Interviewer: What chemical problem does this site pose?

Designer: The target is a GIY-YIG domain-containing protein from Streptomyces, possibly just one domain of it. The site spans helix and strand, mixing tryptophans, leucines and prolines with polar groups. A binder has to cover the greasy parts without stranding charges or hydrogen-bonding groups away from water. All structures and binding outcomes here are computed predictions, not measurements.

Interviewer: The target sequence is: MFIDLPPGPIRMYEDPYDPPVSYSYPQPGFLYQPLADHPDYWVPVRALTQEEIEATESERARERRLQKAQEAARAEAREAADNRRTSVYRLRNEQGDLLYVGISATPPQRWAKHATEKEWWPEVVDLSLEWFATRTEALAMEAFAIRTEKPRYNVTHNQDAA

The starting design, a 74-residue helical minibinder, is: MSEEAKEMAKEFIALYKKEYAGIPPDDVLDILFEEFEKNIELNPNLSRSDKRGKLKIYMDFLAILTVKLKELAQ

In silico complex, binder last:
Amino acid sequence: MFIDLPPGPIRMYEDPYDPPVSYSYPQPGFLYQPLADHPDYWVPVRALTQEEIEATESERARERRLQKAQEAARAEAREAADNRRTSVYRLRNEQGDLLYVGISATPPQRWAKHATEKEWWPEVVDLSLEWFATRTEALAMEAFAIRTEKPRYNVTHNQDAA
Amino acid sequence: MSEEAKEMAKEFIALYKKEYAGIPPDDVLDILFEEFEKNIELNPNLSRSDKRGKLKIYMDFLAILTVKLKELAQ
């Protein structure tokens, strides 16, 4: 909520004559209170003192800085995950048939899930690993490999997903 | 499913608790995975048949350790 309103979000846009792009902002430097008969509407009741004005501005600045830092941290974490070295692995049975193609930056962690979730895990006897500089490249190779190599147990997005 | 992998994991967990308890589990797992790649998956001195016999056992071993060592860190 980036509109500078009193505490608690107030639906100031529910009036059919008050469209989303035409909106009355609270005047800086005033204390607002909701109308008893129309709790979605707030009116100025007095001027703020200088101390109140300064405290509010300092608090809002701190909140904006914190929010921006959190957004930057999330963006950095996503970019780091996307840039992480990622393997495409191929699993084969005793006959050499391709059973599964998957990706992981930490293959043993992914294999632990397969071992508990997939009934075909005992068929696996062979492995190949191909490493890519980024997760995005590995995803592209996985999709291409599934489409062209037709592993036995991979689920396709268009055919087997509900 | 590999009984050999289960026994290897039990033995390694006992060794880890006794000798390596001060080392973060993720560091141990990284080292073991790197050794697996070098000595088995990429090893040019193993025949295809020898690799297949070792690959599944070590894949199961690493999978079991990943779960159990992370449980110890919790």

In the opening round, does the binder replacement T66G leave binding intact?

Designer: No, it is predicted to impair binding. T66, in the binder's third helix, rests against the target's Q109. Glycine gives that up and only grazes target A112. The missing side chain may be the cost, and glycine also tends to loosen helices. The start remains the working design.

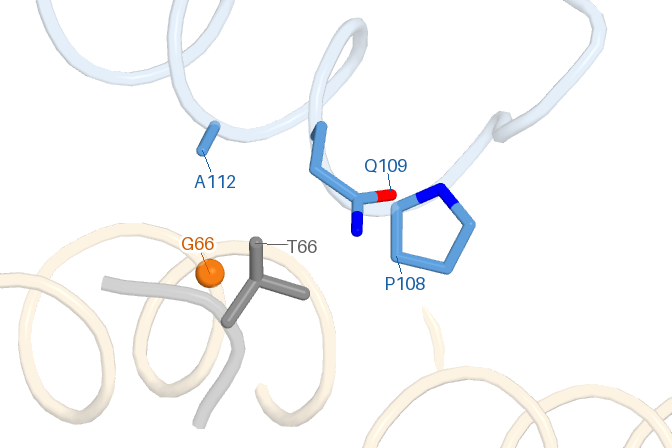
T66G near target P108, Q109 and A112, with the old side chain gray, the new one orange and target residues blue. In every panel, a dashed line is a polar contact in that particular model; the text counts only contacts that most of the models share.

Interviewer: How should M59E rank against the working design?

Designer: Far below it in predicted binding. M59, also in the third helix, nestles among target W111, W121 and L127. The variant has no reliable pose, so its contacts are unknown, but burying a carboxylate there would probably be costly.

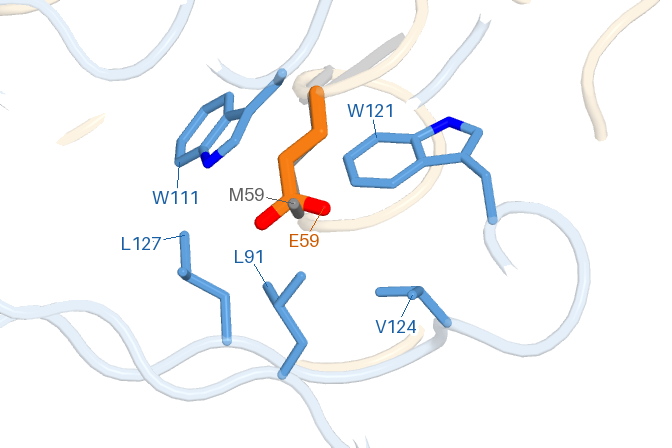
M59E laid onto the earlier pose, with target W111, W121 and L127.

Interviewer: Gain, loss or no change from F33L/K70L?

Designer: A predicted loss. F33, in the binder's second helix, spans target P107, P108, W111, L129 and W131. Leucine no longer reaches W111 or L129. Binder K70 brushes target Q109, while L70 makes no lasting contact. Losing the broad ring is a plausible cause, though the replacements aren't separated.

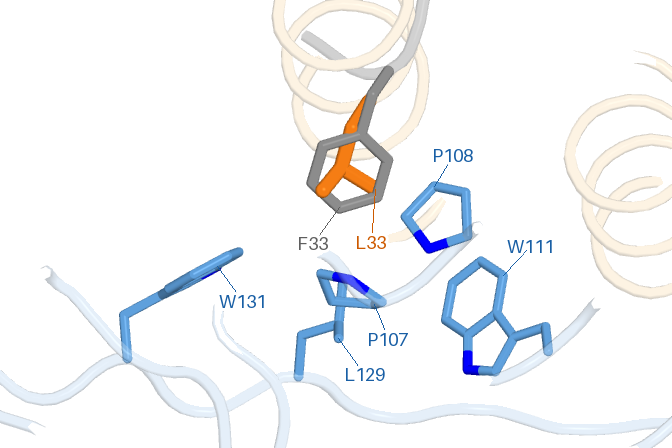
F33L with target P107, P108, W111, L129 and W131.

Interviewer: Does E37I/T66Q show enhanced affinity?

Designer: No, predicted affinity is diminished. E37, in the second helix, lies against target L129 and W131 and hydrogen-bonds to the latter. Isoleucine keeps only L129, and binder E41 loses its bond to the L129 backbone. Q66 adds target P108 alongside Q109. The lost hydrogen bonds may outweigh that, but either replacement could be responsible.

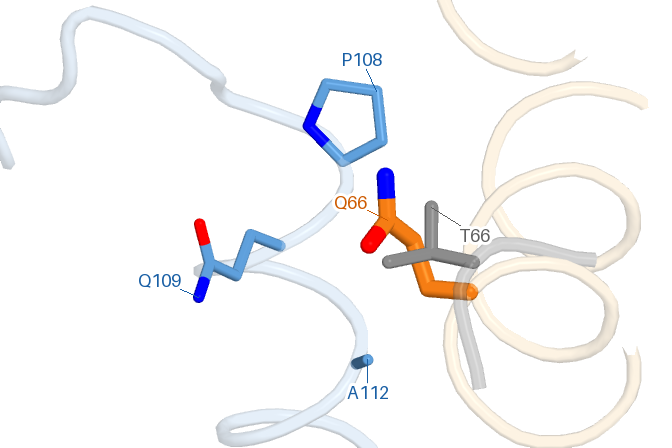
T66Q with target P108, Q109 and A112.

Interviewer: Does M59K leave binding intact?

Designer: No, modelled binding is severely impaired. Lysine leaves target W111 and L127, lying along W121 and V124 and bonding to the V124 backbone. Its charged tip seems to seek a polar partner at the expense of the hydrophobic patch.

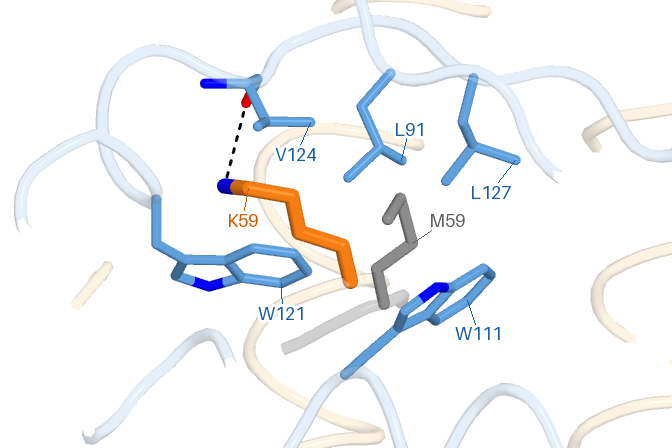
M59K with target W111, W121, V124 and L127.

Interviewer: Where should E41D rank?

Designer: Far below the working design, by prediction. From the second helix, E41 leans on target L129 and hydrogen-bonds to its backbone. Aspartate has the same charge but is one carbon shorter, and only skims L127 and L129. That suggests reach matters here.

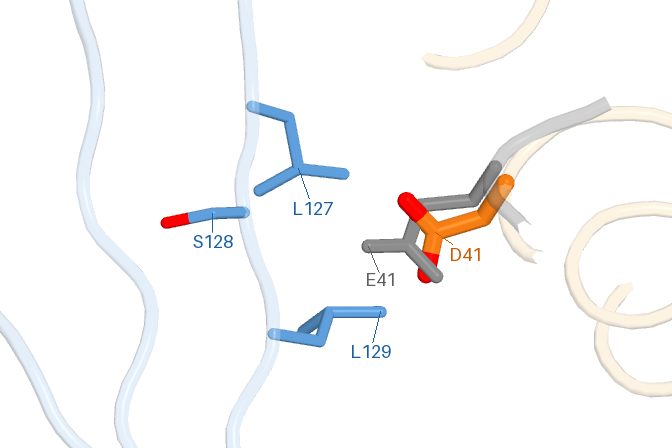
E41D with target L127, S128 and L129.

Interviewer: Gain, loss or no change from M59K/A63Y?

Designer: A large predicted loss, with no trustworthy pose. Binder A63 sits against target W111 and A112, where tyrosine might be crowded. But M59K alone already does comparable harm, so we learn only that tyrosine doesn't rescue it. The start is still the working design.

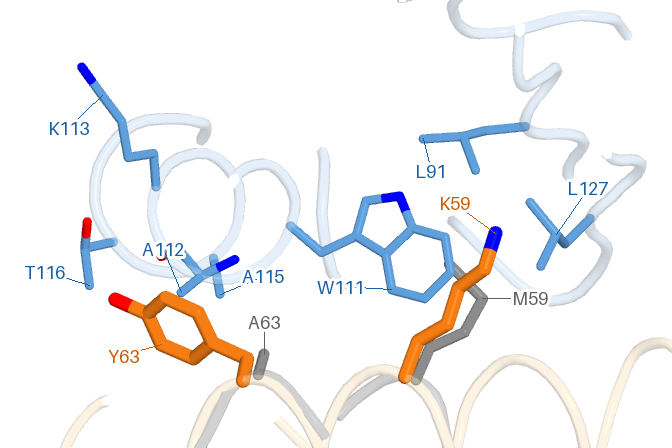
M59K/A63Y laid onto the earlier pose, with target W111, A112 and L127.

Interviewer: Does E41Y show enhanced affinity?

Designer: Yes, predicted affinity is enhanced. Tyrosine retains the hydrogen bond to the target's L129 backbone and spreads across L127, S128 and L129. It apparently supplies the reach aspartate lacks, plus a ring to cover the strand, so negative charge seems unnecessary. E41Y joins the working design.

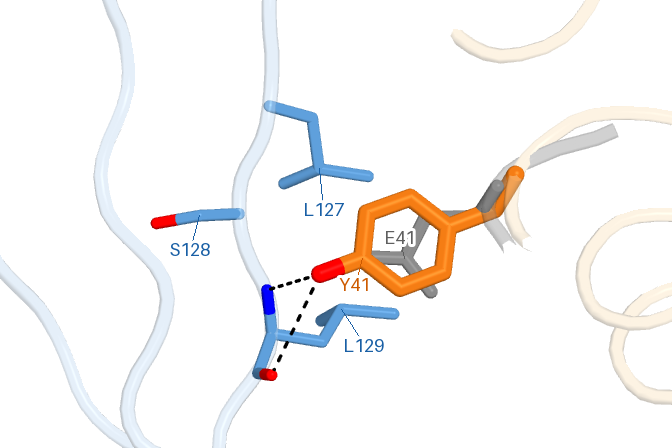
E41Y with target L127, S128 and L129.

Interviewer: Does G53A leave binding intact?

Designer: Yes, it is essentially untouched in the prediction. Neither glycine nor alanine at this third-helix position makes steady contact with the target. Some contacts shuffle elsewhere without evident benefit, and G53 stays.

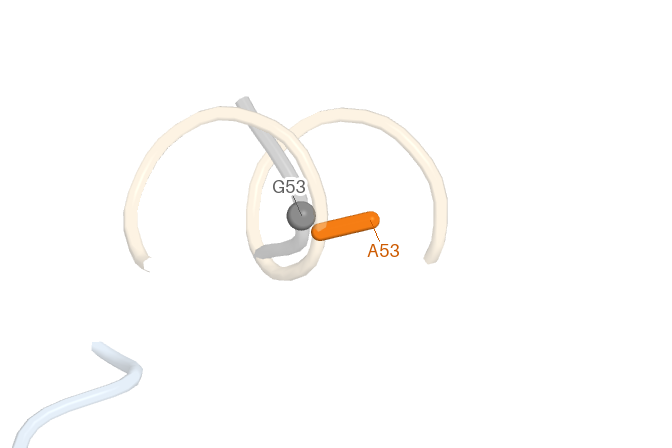
G53A, with no target residue close enough to be drawn.

Interviewer: How should M59K rank, now that the binder has Y41?

Designer: Far below the working design in predicted binding. Methionine here touches target W111, W121, V124 and L127. Lysine keeps W121 and V124 and bonds to the P122 backbone, while the pose shifts and binder F36 loses target W111. Y41 evidently can't compensate.

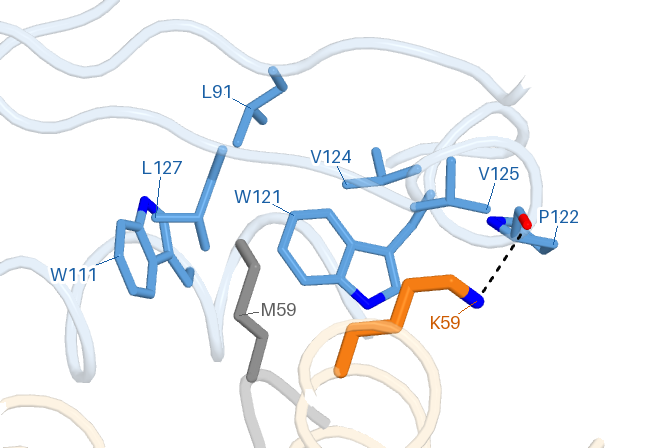
M59K with target W111, W121, P122, V124 and L127.

Interviewer: Gain, loss or no change from E34D/T66G?

Designer: A predicted gain, and both replacements enter the working design. Position 34, in the binder's second helix, has no steady target contact before or after. T66 touches target Q109 and A112, whereas glycine only grazes A112. Meanwhile binder L29 meets Q109, and V67 takes over from A63 against A112.

Interviewer: But T66G alone was predicted to hurt.

Designer: Yes, in the starting design. The difference could come from D34, Y41 or their combination with glycine. The contacts don't settle it, so neither new replacement gets individual credit.

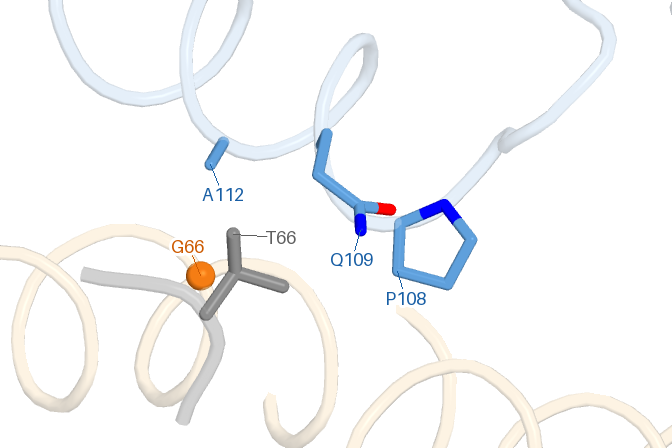
T66G with target P108, Q109 and A112.

Interviewer: Does I23R/M59K show enhanced affinity?

Designer: No, computed affinity is greatly diminished. Position 23, in a binder loop, stays clear of the target with either side chain. K59 makes backbone hydrogen bonds involving target W121 and P122, but again abandons W111 and L127, which probably matters more.

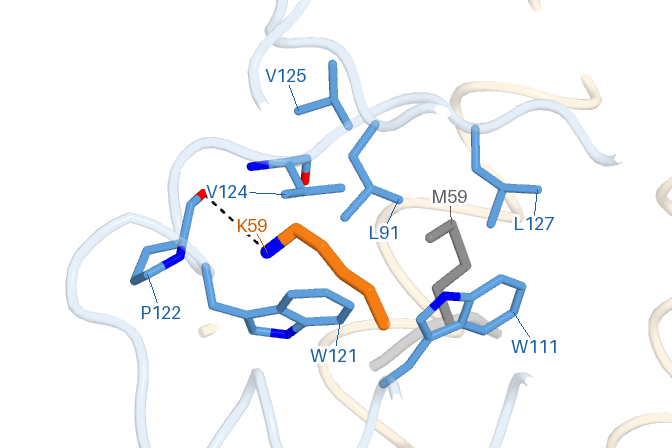
M59K with target W111, W121, P122, V124 and L127.

Interviewer: Does M59K by itself leave this working design's binding intact?

Designer: No, it is predicted to impair binding badly. Lysine holds only target W121 and V124, the pose moves, and binder F36 again leaves W111. So the previous loss doesn't require I23R to explain it.

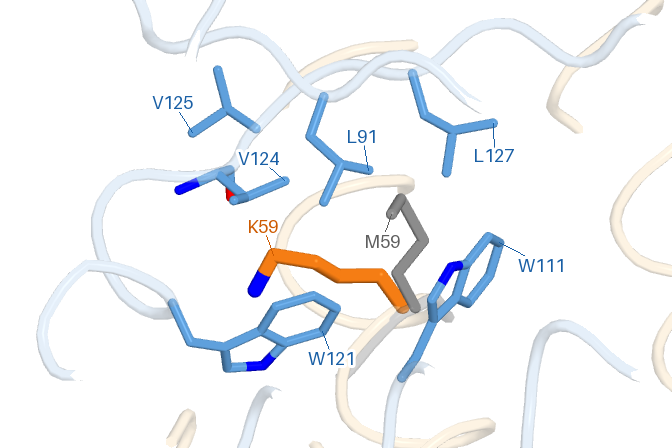
M59K with target W111, W121, V124 and L127.

Interviewer: How should R52H/L62F rank?

Designer: Below the working design, as modelled. Both sit in the third helix. R52 forms a salt bridge with target D126; histidine, shorter and mostly neutral, just rests against V125 and D126. F62 adds target W111 to leucine's contact with P108, but binder F36 and A63 both lose W111. The broken bridge or crowding by the ring could be responsible.

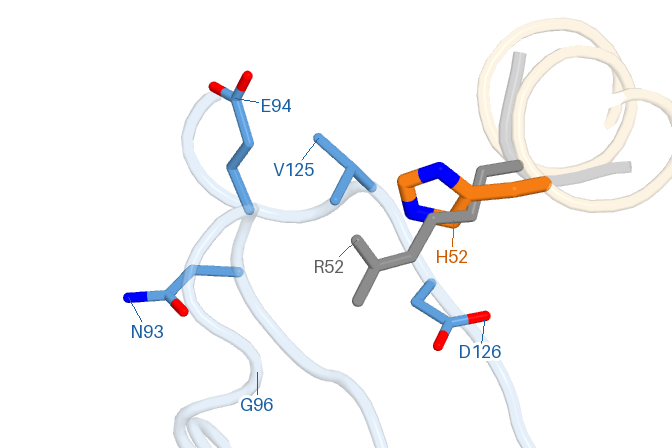
R52H with target E94, V125 and D126.

Interviewer: Gain, loss or no change from L29V/E37F?

Designer: A large predicted loss, without a dependable pose. Binder L29, in the second helix, touches target Q109, and valine is shorter and less suited to helices. Phenylalanine can't reproduce E37's hydrogen bond to target W131. Either could contribute.

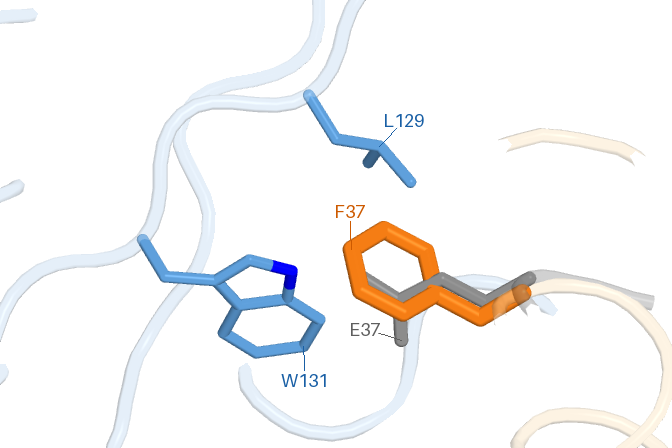
E37F with target L129 and W131.

Interviewer: Does Y16F/M59K show enhanced affinity?

Designer: No, expected affinity is sharply diminished, and no convincing pose emerges. Y16, in the binder's first helix, has no regular target contact. Removing methionine from the tryptophan patch is probably enough to explain this, leaving Y16F's own effect unknown.

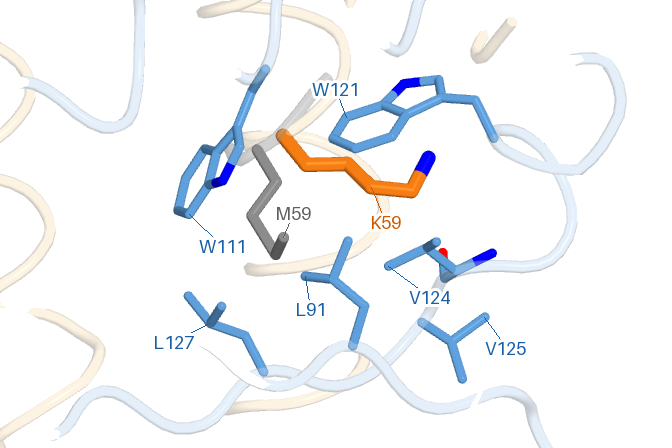
M59K with target W111, W121, V124 and L127.

Interviewer: Does D30F/M59R leave binding intact?

Designer: No, predicted binding is heavily impaired. D30, in the second helix, skims target T106 and Q109, while phenylalanine settles against T106 and P108. R59 makes backbone hydrogen bonds involving target W121, P122 and V124, yet leaves W111 and L127 as the pose shifts. That resembles lysine's behaviour, although D30F may contribute too.

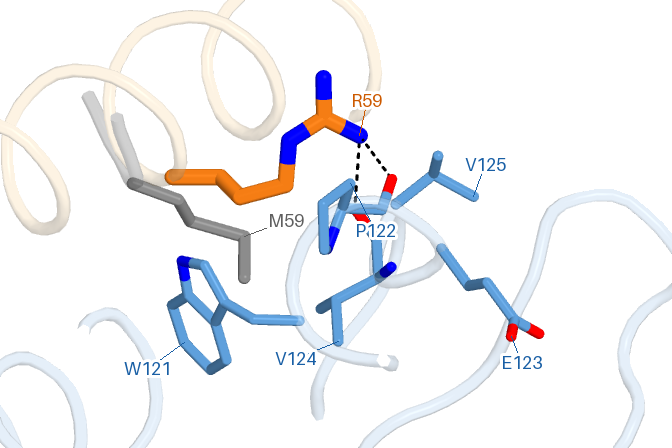
M59R with target W121, P122 and V124, the old binder laid onto the new pose.

Interviewer: Which design comes out best overall?

Designer: The one carrying E34D/E41Y/T66G. It is predicted to bind better than the start, with a confidently modelled interface.

Its sequence is: MSEEAKEMAKEFIALYKKEYAGIPPDDVLDILFDEFEKNIYLNPNLSRSDKRGKLKIYMDFLAILGVKLKELAQ

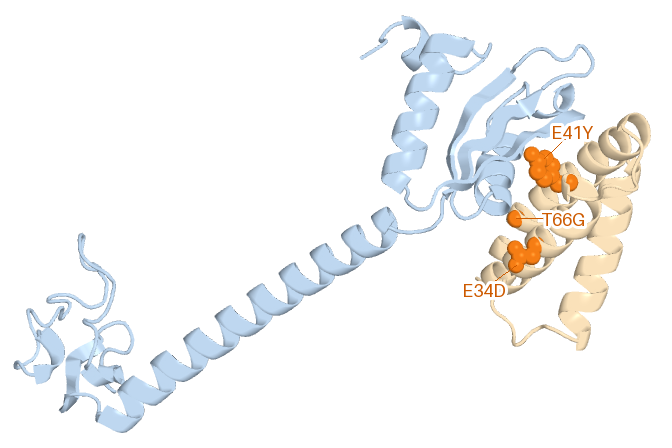
The final complex, with the target pale blue, the binder pale orange and side chains that differ from the start as orange spheres.

Interviewer: What does this target want from a binder?

Designer: The predictions favor a hydrophobic centre, with binder M59 against target W111, W121, V124 and L127, flanked by F33, F36, L62 and A63. At binder position 41 they favor a side chain long enough to hydrogen-bond to the target's L129 backbone, with tyrosine's ring the best of those tried.

More tentatively, since the evidence comes from paired replacements, they favor an aromatic ring at 33, a hydrogen-bonding partner for target W131 at 37, and arginine at 52 facing target D126. Glycine at 66 is supported only alongside D34 and Y41.

The predictions argue against shortening position 41 and, most consistently, against charge at 59, where new hydrogen bonds never make up for leaving W111 and L127.